# Fitting an antibody Fv to a TusA family sulfurtransferase

The starting design is an antibody Fv set against strands and nearby loops of a TusA family sulfurtransferase from Alphaproteobacteria. All structures and outcomes here are computed predictions, untested by experiment.

Target sequence: MKKKSDYCIVIDTTGLRCPLPVLKVRKNLPTLKGTDLALIIADDPLAEIDLRHFCSIKNYKIRNISSNKSDEKQYYEIMRLNSK

Starting design: VH: EVKLHQSGAELVNPGASVKISCKAPGYISRYSYMEWVKQRPGHGLEWIGEIFTSNGRTNYNEKFKDKATFTADTSSNTAYMQLSSLTSDDSAVYYCAKTYALYWGQGTTVTVSS VL: DIELTQSPSSMYASLGERVTITCKASQDIYKNLNWFQQKPGKSPKTLIYHTSYLQDGVPSRFSGSGSGQDYSLIISSLEFEDMGIYYCLQSNRVPYTFGGGTKLELK

The two are predicted to dock like this:
């Protein structure tokens, strides 16, 4: 399996607390094109709320793809929401 | 009405494998996931997993990771699901869906002889 | 996994009636909820995506609402062709999960 190389960008926000994870994503995430998948890694349990608000403003789809194992990190996949 | 086009019904022996295809029409973006769903009476609907047709990225439901294998042909916007080591529990209607289940295929009935 | 609980599991309604079907998620799904219809012997047909967006070709008598854990599908005036089973589906987190379905029968 292709690891993180399947993503156009991986933004690791581990160790950051709100609002820093979403600020790092806002700074580093390019405008996504049709083939683009981005991966966000976060360990602040409050980061999800901010990330989902950011994606809503950008009209991006965000999904939690984390394993249900005792995983302290959460993995979010971001892509274009546009269904046209 | 937009429909994905799936391969035809399969009647197969226990222990065999089957490969189901699902083609999206050319006006449906290839830059989204193709998703696979199993439906049996009394068992509801179960998401098997998905493949991003343009780059091959997959996510499998843990329940099906040893049963299903996804591949894709990006140029034809076609995805494939192979089901292996078939048992009677694999007899079902299998649907493909695309773009977070916005579009659905017509279904492929797989019957594993008992 | 995120559990979706649909209510009711079945119902009878008259033509012209307003019908409401609910879907409750075990956690916040941030409006990542679709509604689809399946008629006997037919493939699913998505009606509503992302809580409230009407799919192309779906009559305007269908609408959706909700947020957080609580979502609803509304048929403002039931038509004969609306008979079938209605399902909710969440795409907030893999694996995707489905509600148990609501069978809608005309009286």
């Amino acid at each position: 399996m292709k690891k993180k190389s399947d993503y156009c960008i991986v933004i690791d926000t581990t160790g950051l607390r709100c609002p820093l994870p979403v600020l790092k994503v806002r700074k580093n995430l390019p405008t996504l094109k049709g083939t683009d998948l981005a991966l966000i890694i976060a360990d602040d349990p409050l980061a999800e709320i901010d990330l989902r608000h950011f994606c809503s403003i950008k009209n991006y789809k965000i999904r939690n793809i984390s394993s249900n194992k005792s995983d302290e990190k959460q993995y979010y996949e971001i892509m274009r929401l546009n269904s046209k | 009405e937009v429909k994905l086009h799936q391969s035809g019904a399969e009647l197969v022996n226990p222990g065999a494998s089957v490969k189901i295809s699902c083609k999206a029409p050319g006006y449906i973006s290839r830059y989204s996931y193709m998703e696979w769903v199993k439906q049996r009476p009394g068992h509801g609907l179960e998401w098997i997993g998905e493949i991003f047709t343009s780059n091959g990225r997959t996510n499998y439901n843990e329940k099906f990771k040893d049963k299903a294998t996804f591949t894709a042909d990006t140029s034809s916007n076609t995805a494939y699901m192979q089901l292996s080591s078939l048992t009677s529990d694999d007899s079902a209607v299998y649907y493909c869906a695309k773009t977070y289940a916005l579009y659905w295929g017509q279904g492929t009935t797989v019957t594993v002889s008992s | 996994d995120i559990e979706l609980t649909q209510s009711p599991s079945s119902m009878y309604a008259s033509l012209g009636e307003r019908v409401t079907i609910t879907c409750k998620a075990s956690q916040d799904i941030y409006k990542n909820l679709n509604w689809f219809q399946q008629k006997p012997g037919k493939s699913p047909k998505t009606l509503i995506y992302h809580t409230s967006y009407l799919q192309d070709g779906v009559p305007s008598r269908f609408s959706g609402s909700g947020s957080g854990q609580d979502y609803s599908l509304i048929i403002s005036s039931l038509e004969f062709e609306d008979m079938g089973i209605y399902y909710c589906l969440q795409s907030n987190r893999v694996p995707y999960t489905f509600g148990g379905g609501t069978k809608l029968e005309l009286k």

Binder residues are marked HC (heavy chain) or LC (light chain), and unmarked residues belong to the target. Numbering runs sequentially along each chain.

LC CDR3 lies along the strand from Lys61 to Asn64, making backbone hydrogen bonds with Asn64, while LC Tyr30 and LC Asn92 meet Arg52 on a helix. HC Tyr33, HC Glu50 and HC Arg57 engage the charged pair Arg63 and Glu77. HC Phe52 covers Leu37, and HC Tyr100 lies against Lys61 and Met79.

## Step 1

Problem: HC Arg57, in CDR2, hydrogen-bonds to Tyr7, touches Leu37 and forms a salt bridge with Glu77. Does isoleucine in its place weaken predicted binding?

Solution: No, it strengthens it, and this variant becomes the running best. Isoleucine rests against Asp6 and Tyr7. Compact packing may make up for the lost salt bridge, which could be worth little if exposed to water.

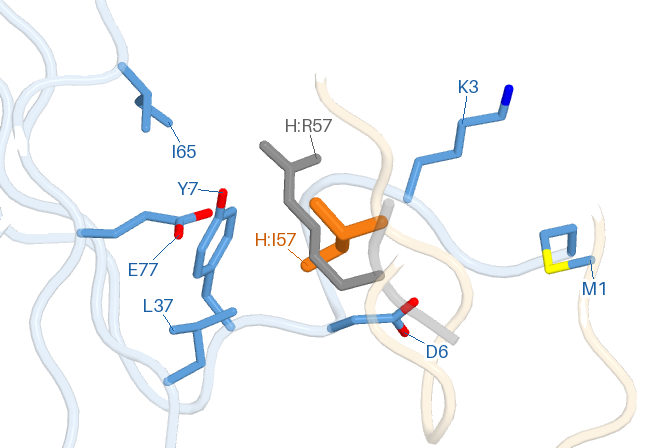
Isoleucine in place of HC Arg57 near Asp6, Tyr7 and Glu77, with the old side chain gray, the new one orange and target residues blue. In every panel, a dashed line is a polar contact in that particular model; the text goes by what most predictions agree on, which may be fewer bonds.

## Step 2

Problem: LC Asn92, in CDR3, hydrogen-bonds to Arg52 and pairs its backbone with Asn64. With phenylalanine in its place, is the variant predicted to bind more tightly than the running best?

Solution: No; predicted binding is far weaker. The ring meets Arg52 and Ile62 and the backbone pairing survives, but the hydrogen bonds to Arg52 vanish. Nonpolar bulk seems a poor substitute for them.

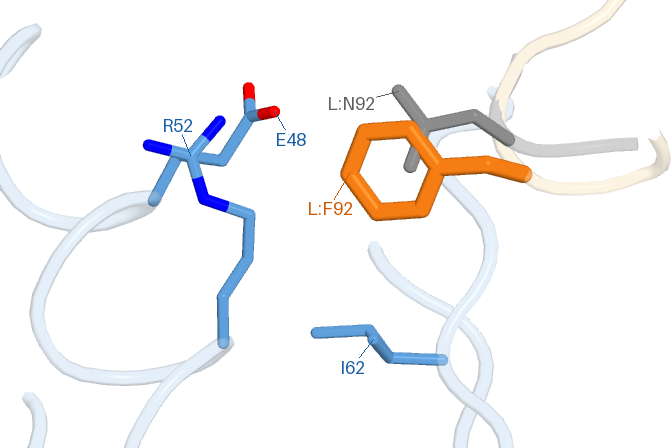
Phenylalanine in place of LC Asn92, with Glu48, Arg52 and Ile62.

## Step 3

Problem: HC Ile28, in CDR1, has no lasting target contact. Does leucine in its place leave predicted binding intact?

Solution: Yes, essentially untouched, and the running best stands. Leucine also stays clear of the target, as might be expected of so similar a side chain. Elsewhere, LC Tyr53 picks up Leu81.

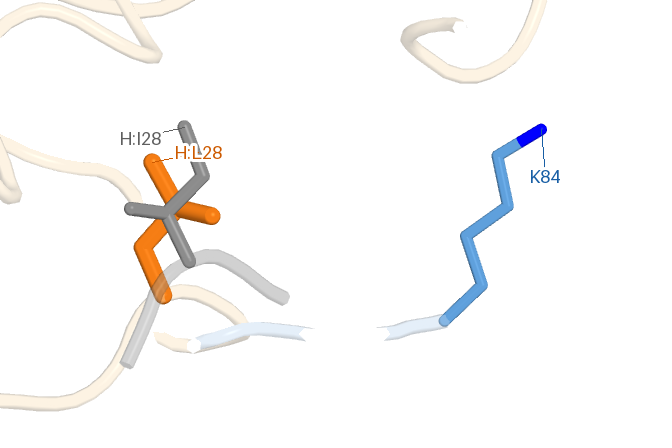
Leucine in place of HC Ile28, with Lys84.

## Step 4

Problem: HC Gly56, in CDR2, makes no consistent contact. Suppose arginine were in its place. Would the model predict a poorer binder?

Solution: No, one about as good as before, so the replacement is not kept. Arginine only grazes Ser5, apparently finding room but no useful partner.

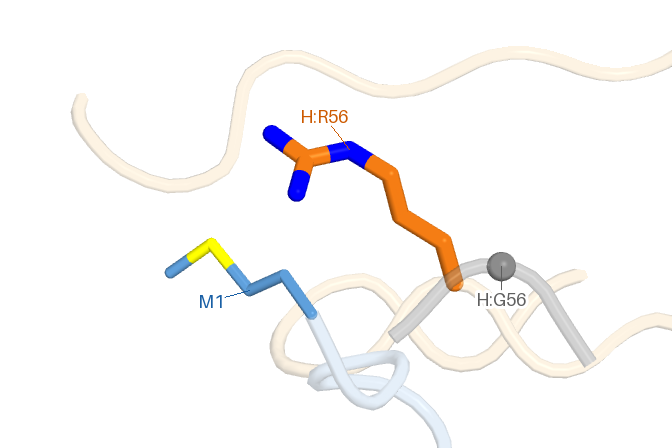
Arginine in place of HC Gly56, with Met1.

## Step 5

Problem: HC Tyr33 hydrogen-bonds to Arg63 and Glu77, HC Asn55 touches Asp6, HC Ile57 meets Asp6 and Tyr7, and LC Tyr30 lies against Arg52. Explain briefly how proline, arginine, lysine and serine in their respective places change predicted binding.

Solution: They erode it severely and are dropped. The model cannot place this variant reliably. Losing both interface tyrosines is a plausible cause, though no replacement is isolated.

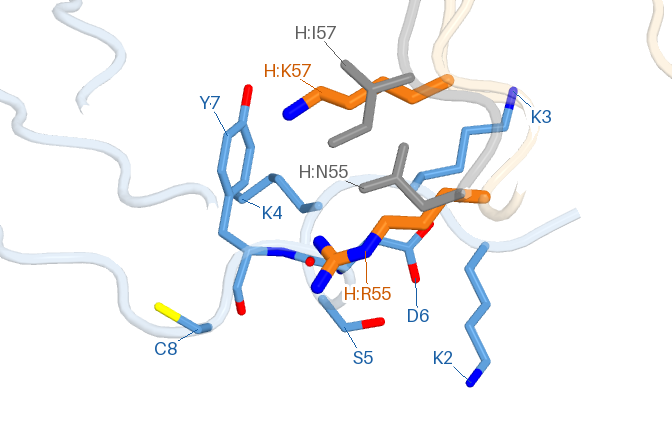
Arginine in place of HC Asn55 and lysine in place of HC Ile57, laid onto the earlier pose near Asp6 and Tyr7.

## Step 6

Problem: LC Val94, in CDR3, touches Ile65, and its backbone hydrogen-bonds to Asn64 and Ser67. Does isoleucine in its place make a weaker predicted binder?

Solution: No, predicted binding is about unchanged, and valine stays. Isoleucine keeps the Asn64 and Ile65 contacts, though not the Ser67 bond. Either branched hydrophobic side chain seems to serve.

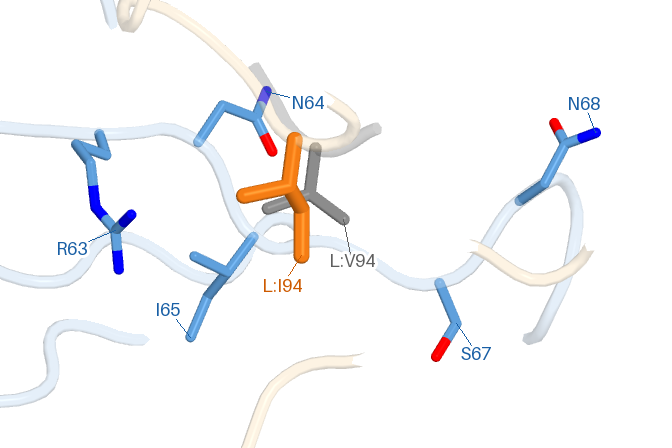
Isoleucine in place of LC Val94, with Asn64, Ile65 and Ser67.

## Step 7

Problem: This step puts arginine in place of HC Tyr27 (no regular contact), tyrosine in place of LC His50 (against Leu81), glutamine in place of LC Ser91 (hydrogen-bonded to Lys61) and leucine in place of LC Pro95 (brushing Ser67). Is binding predicted to be tighter than for the running best?

Solution: No; it is weaker, and none is kept. LC Tyr50 still meets Leu81 and LC Gln91 bonds to Lys61, but the pose shifts. The backbone bonds from LC 91 to Lys61, LC Asn92 to Asn64 and LC Val94 to Ser67 disappear. A disturbed LC CDR3 may be responsible.

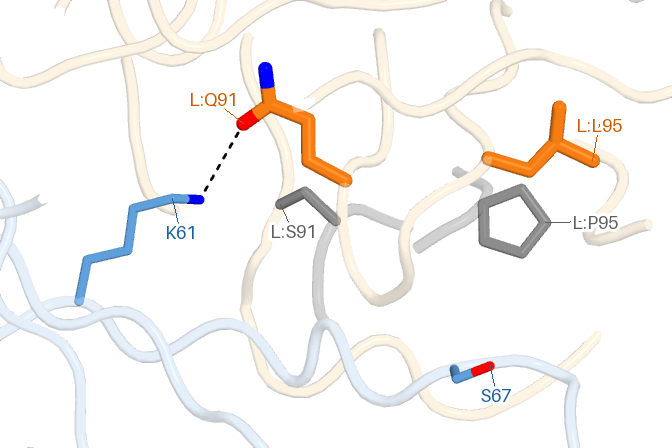
Glutamine in place of LC Ser91 and leucine in place of LC Pro95, with Lys61 and Ser67.

## Step 8

Problem: LC Tyr30, in CDR1, lies against Arg52. Does arginine in its place leave predicted binding intact?

Solution: No, it impairs it badly, and no dependable pose emerges. An aromatic ring suits an arginine neighbor, whereas another positive charge probably repels it.

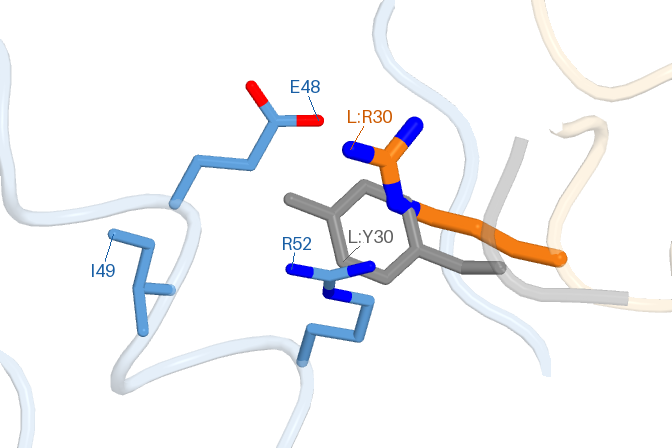
Arginine in place of LC Tyr30, with Glu48, Ile49 and Arg52.

## Step 9

Problem: HC Phe52 covers Leu37, HC Asn59 bonds to Asn68, LC Asn92 holds Arg52 and Asn64, and LC Arg93 leans on Asn64. Suppose isoleucine, leucine, aspartate and leucine took their respective places. Would predicted binding be poorer?

Solution: Yes, far poorer, and the set is discarded. The variant has no trustworthy placement. Changing contacts on both chains together may remove too much support, but the blame cannot be divided.

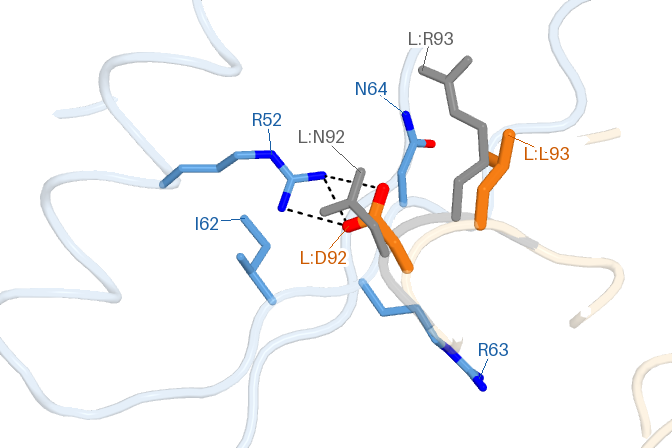
Aspartate in place of LC Asn92 and leucine in place of LC Arg93, with Arg52 and Asn64.

## Step 10

Problem: HC Tyr33, in CDR1, lies against Arg63 and Glu77 and hydrogen-bonds to both. Explain briefly how leucine in its place changes predicted binding.

Solution: It erodes it sharply. Leucine hardly reaches Arg63, and LC Asn92 loses its backbone bond to Arg52. The charged pair seems to need tyrosine's long ring and hydroxyl.

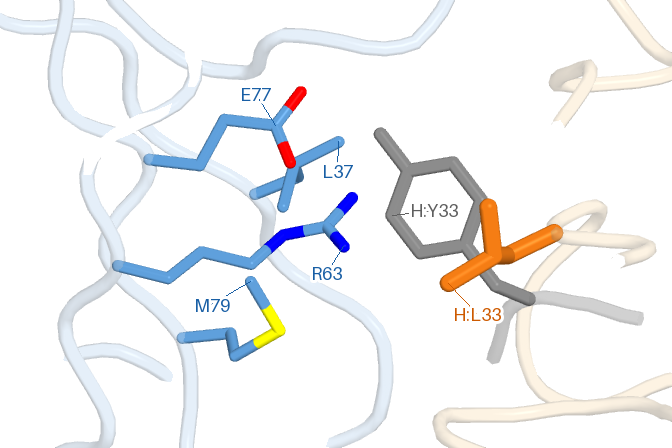
Leucine in place of HC Tyr33, with Arg63, Glu77 and Met79.

## Step 11

Problem: Arginine returns in place of HC Ile57, which touches Asp6 and Tyr7. With it come proline in place of HC Thr53, aspartate in place of HC Ala101 and alanine in place of LC Thr51, all positions without lasting contact. Do these make a weaker predicted binder?

Solution: No, a stronger one, and the whole set enters the running best. HC Arg57 forms a salt bridge with Asp6 and bonds to Tyr7, while the other new residues stay off the target. The pose shifts, bringing HC Tyr31 onto Gly34 and HC Phe52 and HC Ser54 onto Thr35, as LC His50 leaves Leu81. Since isoleucine outperforms arginine in step 1, arginine cannot simply be given the credit.

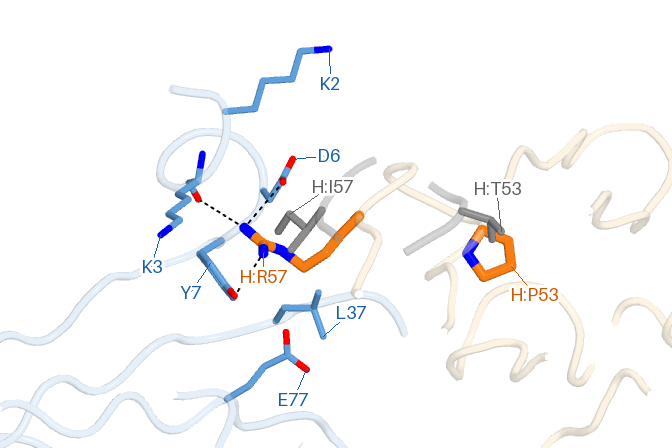
Arginine in place of HC Ile57 and proline in place of HC Thr53, with Asp6, Tyr7, Leu37 and Glu77.

## Step 12

Problem: HC Tyr31, in CDR1, touches Gly34, Thr35 and Asn82, and its backbone bonds to Asn82. With asparagine in its place, is binding predicted to be tighter?

Solution: No; it is weaker, so tyrosine stays. Asparagine keeps Gly34 and the backbone bond but loses the packing against Thr35 and Asn82. The smaller side chain probably covers these loops less well.

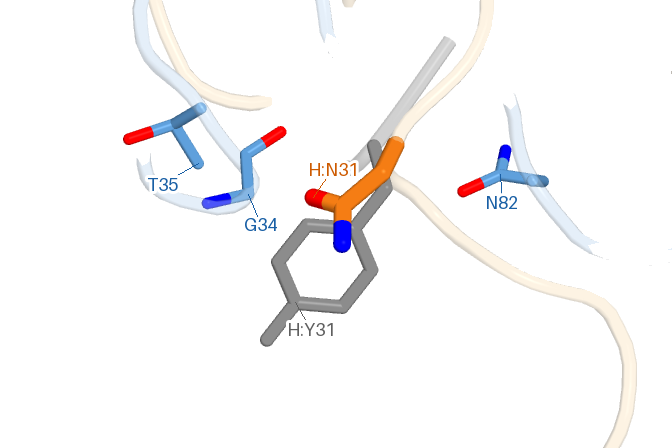
Asparagine in place of HC Tyr31, with Gly34, Thr35 and Asn82.

## Step 13

Problem: This step has aspartate in place of HC Tyr31 (on Gly34, Thr35 and Asn82), glycine in place of HC Phe52 (on Thr35 and Leu37), and leucine in place of both LC Tyr30 (on Glu48 and Arg52) and LC Asn92 (bonded to Arg52 and Asn64). Is predicted binding left intact?

Solution: No, it is greatly impaired, and the model settles on no credible arrangement. Stripping away aromatic rings along with the asparagine's amide likely costs both packing and hydrogen bonds.

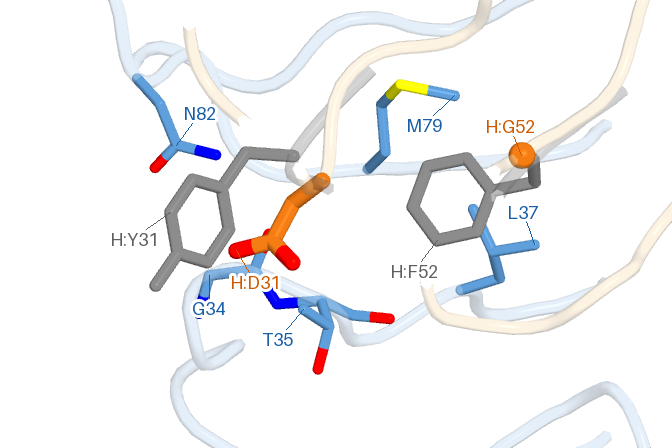
Aspartate in place of HC Tyr31 and glycine in place of HC Phe52, laid onto the earlier pose near Gly34, Thr35 and Leu37.

## Step 14

Problem: HC Arg57 holds Asp6 and Tyr7, LC Tyr30 meets Glu48 and Arg52, LC Asn92 bonds to Arg52 and Asn64, and LC Arg93 touches Asn64 and bonds to the Ser66 backbone. Suppose lysine, phenylalanine, aspartate and asparagine took their respective places. Would predicted binding be poorer?

Solution: Yes, much poorer, and none is kept. LC Asp92 gains a salt bridge with Arg52, but HC Lys57 only skims Tyr7 and Glu77, LC Phe30 loses Glu48, and LC Asn93 loses Ser66. These mild-looking replacements may add up to more than the new bridge repays.

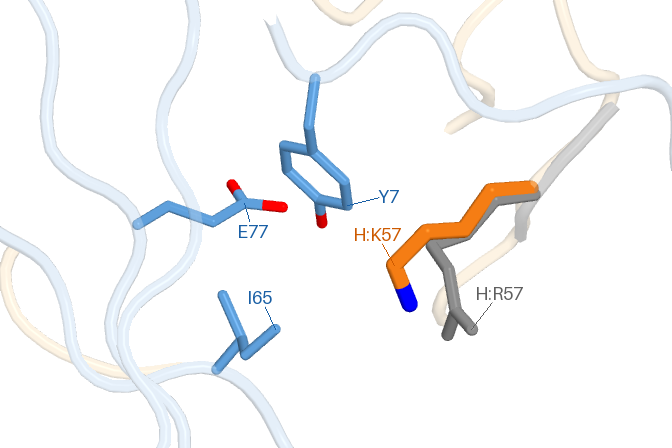
Lysine in place of HC Arg57 near Tyr7, Ile65 and Glu77, with the old binder laid onto the new pose.

## Step 15

Problem: HC Asp101, in CDR3, has no persistent target contact. Explain briefly how alanine in its place changes predicted binding.

Solution: It erodes it heavily, so aspartate stays. Alanine makes no contact either, and LC Arg93 loses its bond to Ser66. The contacts do not explain so large a drop; aspartate may help shape HC CDR3. This reversal suggests that it contributes to the gain in step 11.

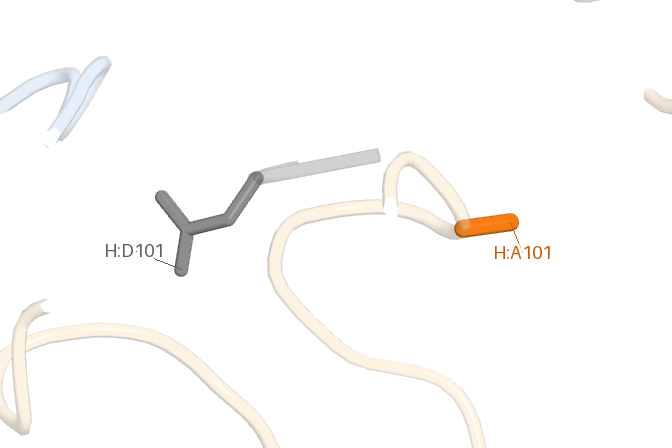
Alanine in place of HC Asp101, with the old binder laid onto the new pose and no target residue close enough to draw.

## Step 16

Problem: HC Arg30, in CDR1, just brushes Thr35. Does isoleucine in its place make a weaker predicted binder?

Solution: No, a stronger one, which becomes the running best. Isoleucine itself stays off the target. HC Asn55 gains a bond to Asp6 and HC Tyr100 reaches Arg80 and Ser83, while HC Tyr31 leaves Gly34 and Thr35 and HC Phe52 leaves Thr35. The benefit seems indirect, coming from how neighboring loops settle.

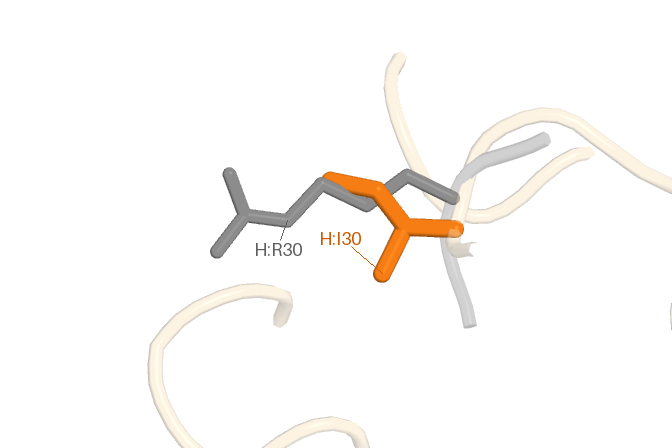
Isoleucine in place of HC Arg30, with the old binder laid onto the new pose and no target residue close enough to draw.

## Step 17

Problem: LC Tyr96, in CDR3, lies against Arg63 and hydrogen-bonds to it. With serine in its place, is binding predicted to be tighter?

Solution: No; it is weaker, and tyrosine stays. Serine has a hydroxyl but is probably too short to reach Arg63. The pose shifts, returning HC CDR1 to Gly34 and Thr35, while HC Asn55 loses its Asp6 bond and HC Tyr100 loses Arg80.

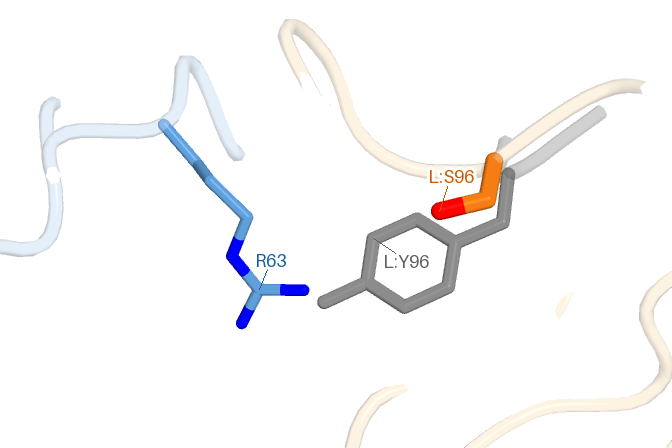
Serine in place of LC Tyr96, with Arg63.

## Step 18

Problem: This step puts histidine in place of HC Ser29 (grazing Thr35), tyrosine in place of HC Ser54 (bonded to Asp6), aspartate in place of HC Arg57 (on Tyr7, bridged to Glu77) and lysine in place of HC Asn59 (skimming Arg63 and Ile65). Is predicted binding left intact?

Solution: No, it is seriously impaired, and the set is dropped. HC His29 and HC Asp57 make no lasting contact, HC Tyr54 loses the Asp6 bond, and HC Lys59 meets Ile65. The pose shifts and HC Tyr100 leaves Arg80. Aspartate near Asp6 and Glu77 may be repelled, though it is not tested alone.

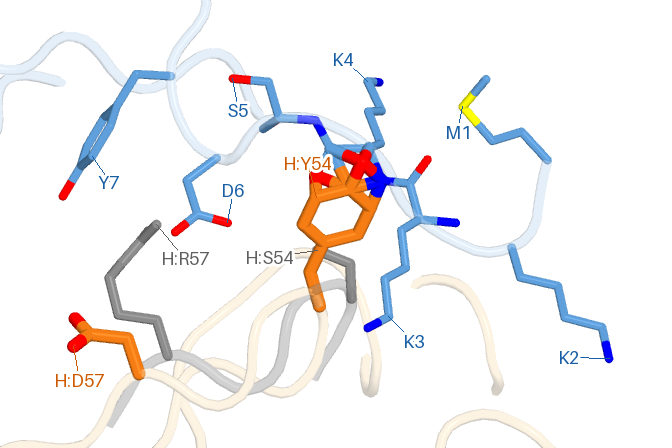
Aspartate in place of HC Arg57 and tyrosine in place of HC Ser54, with Lys3, Ser5, Asp6 and Tyr7.

## The resulting design

The best design overall comes from step 16. It is predicted to bind far better than the start, with a confidently modelled interface. It carries isoleucine in place of HC Arg30, proline in place of HC Thr53, aspartate in place of HC Ala101 and alanine in place of LC Thr51. HC 57 is arginine again.

Final design: VH: EVKLHQSGAELVNPGASVKISCKAPGYISIYSYMEWVKQRPGHGLEWIGEIFPSNGRTNYNEKFKDKATFTADTSSNTAYMQLSSLTSDDSAVYYCAKTYDLYWGQGTTVTVSS VL: DIELTQSPSSMYASLGERVTITCKASQDIYKNLNWFQQKPGKSPKTLIYHASYLQDGVPSRFSGSGSGQDYSLIISSLEFEDMGIYYCLQSNRVPYTFGGGTKLELK

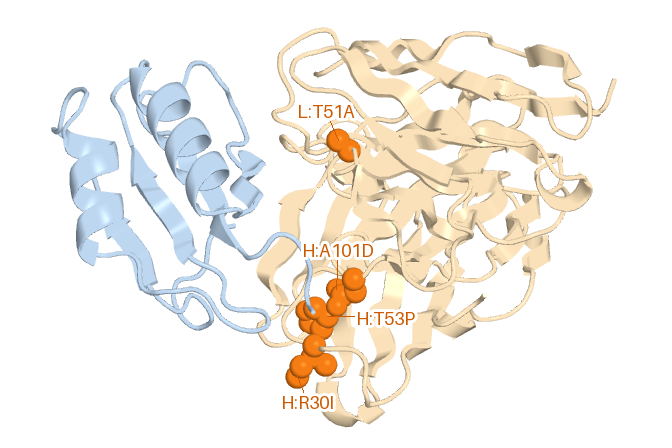
The whole final complex, with the target pale blue, the binder pale orange and side chains that differ from the start as orange spheres.

## What this target wants

The predictions favor tyrosines against the target's arginines: HC Tyr33 at Arg63 and Glu77, LC Tyr96 at Arg63, and LC Tyr30 at Arg52. HC Glu50 adds a salt bridge to Arg63, and asparagine at LC 92 supplies hydrogen bonds to Arg52. LC CDR3 does well with its backbone paired to Asn64, serine at LC 91 for Lys61, and valine or isoleucine at LC 94 against Ile65.

At the edges, the favored design offers Asp6 the small polar HC Ser54 and HC Asn55, covers Leu37 with HC Phe52, and meets Tyr7 with HC Arg57, where isoleucine can also serve. The tail from Met79 to Ser83 rests against HC Tyr100, LC Tyr49, LC His50 and LC Tyr53, and HC Asp101 now bonds to Ser83. Residues with little direct contact matter too, as aspartate at HC 101 and isoleucine at HC 30 show.

The predictions argue against shrinking the tyrosines at HC 31, HC 33 and LC 96, putting positive charge at LC 30 or nonpolar bulk at LC 92, and replacing several contact residues at once.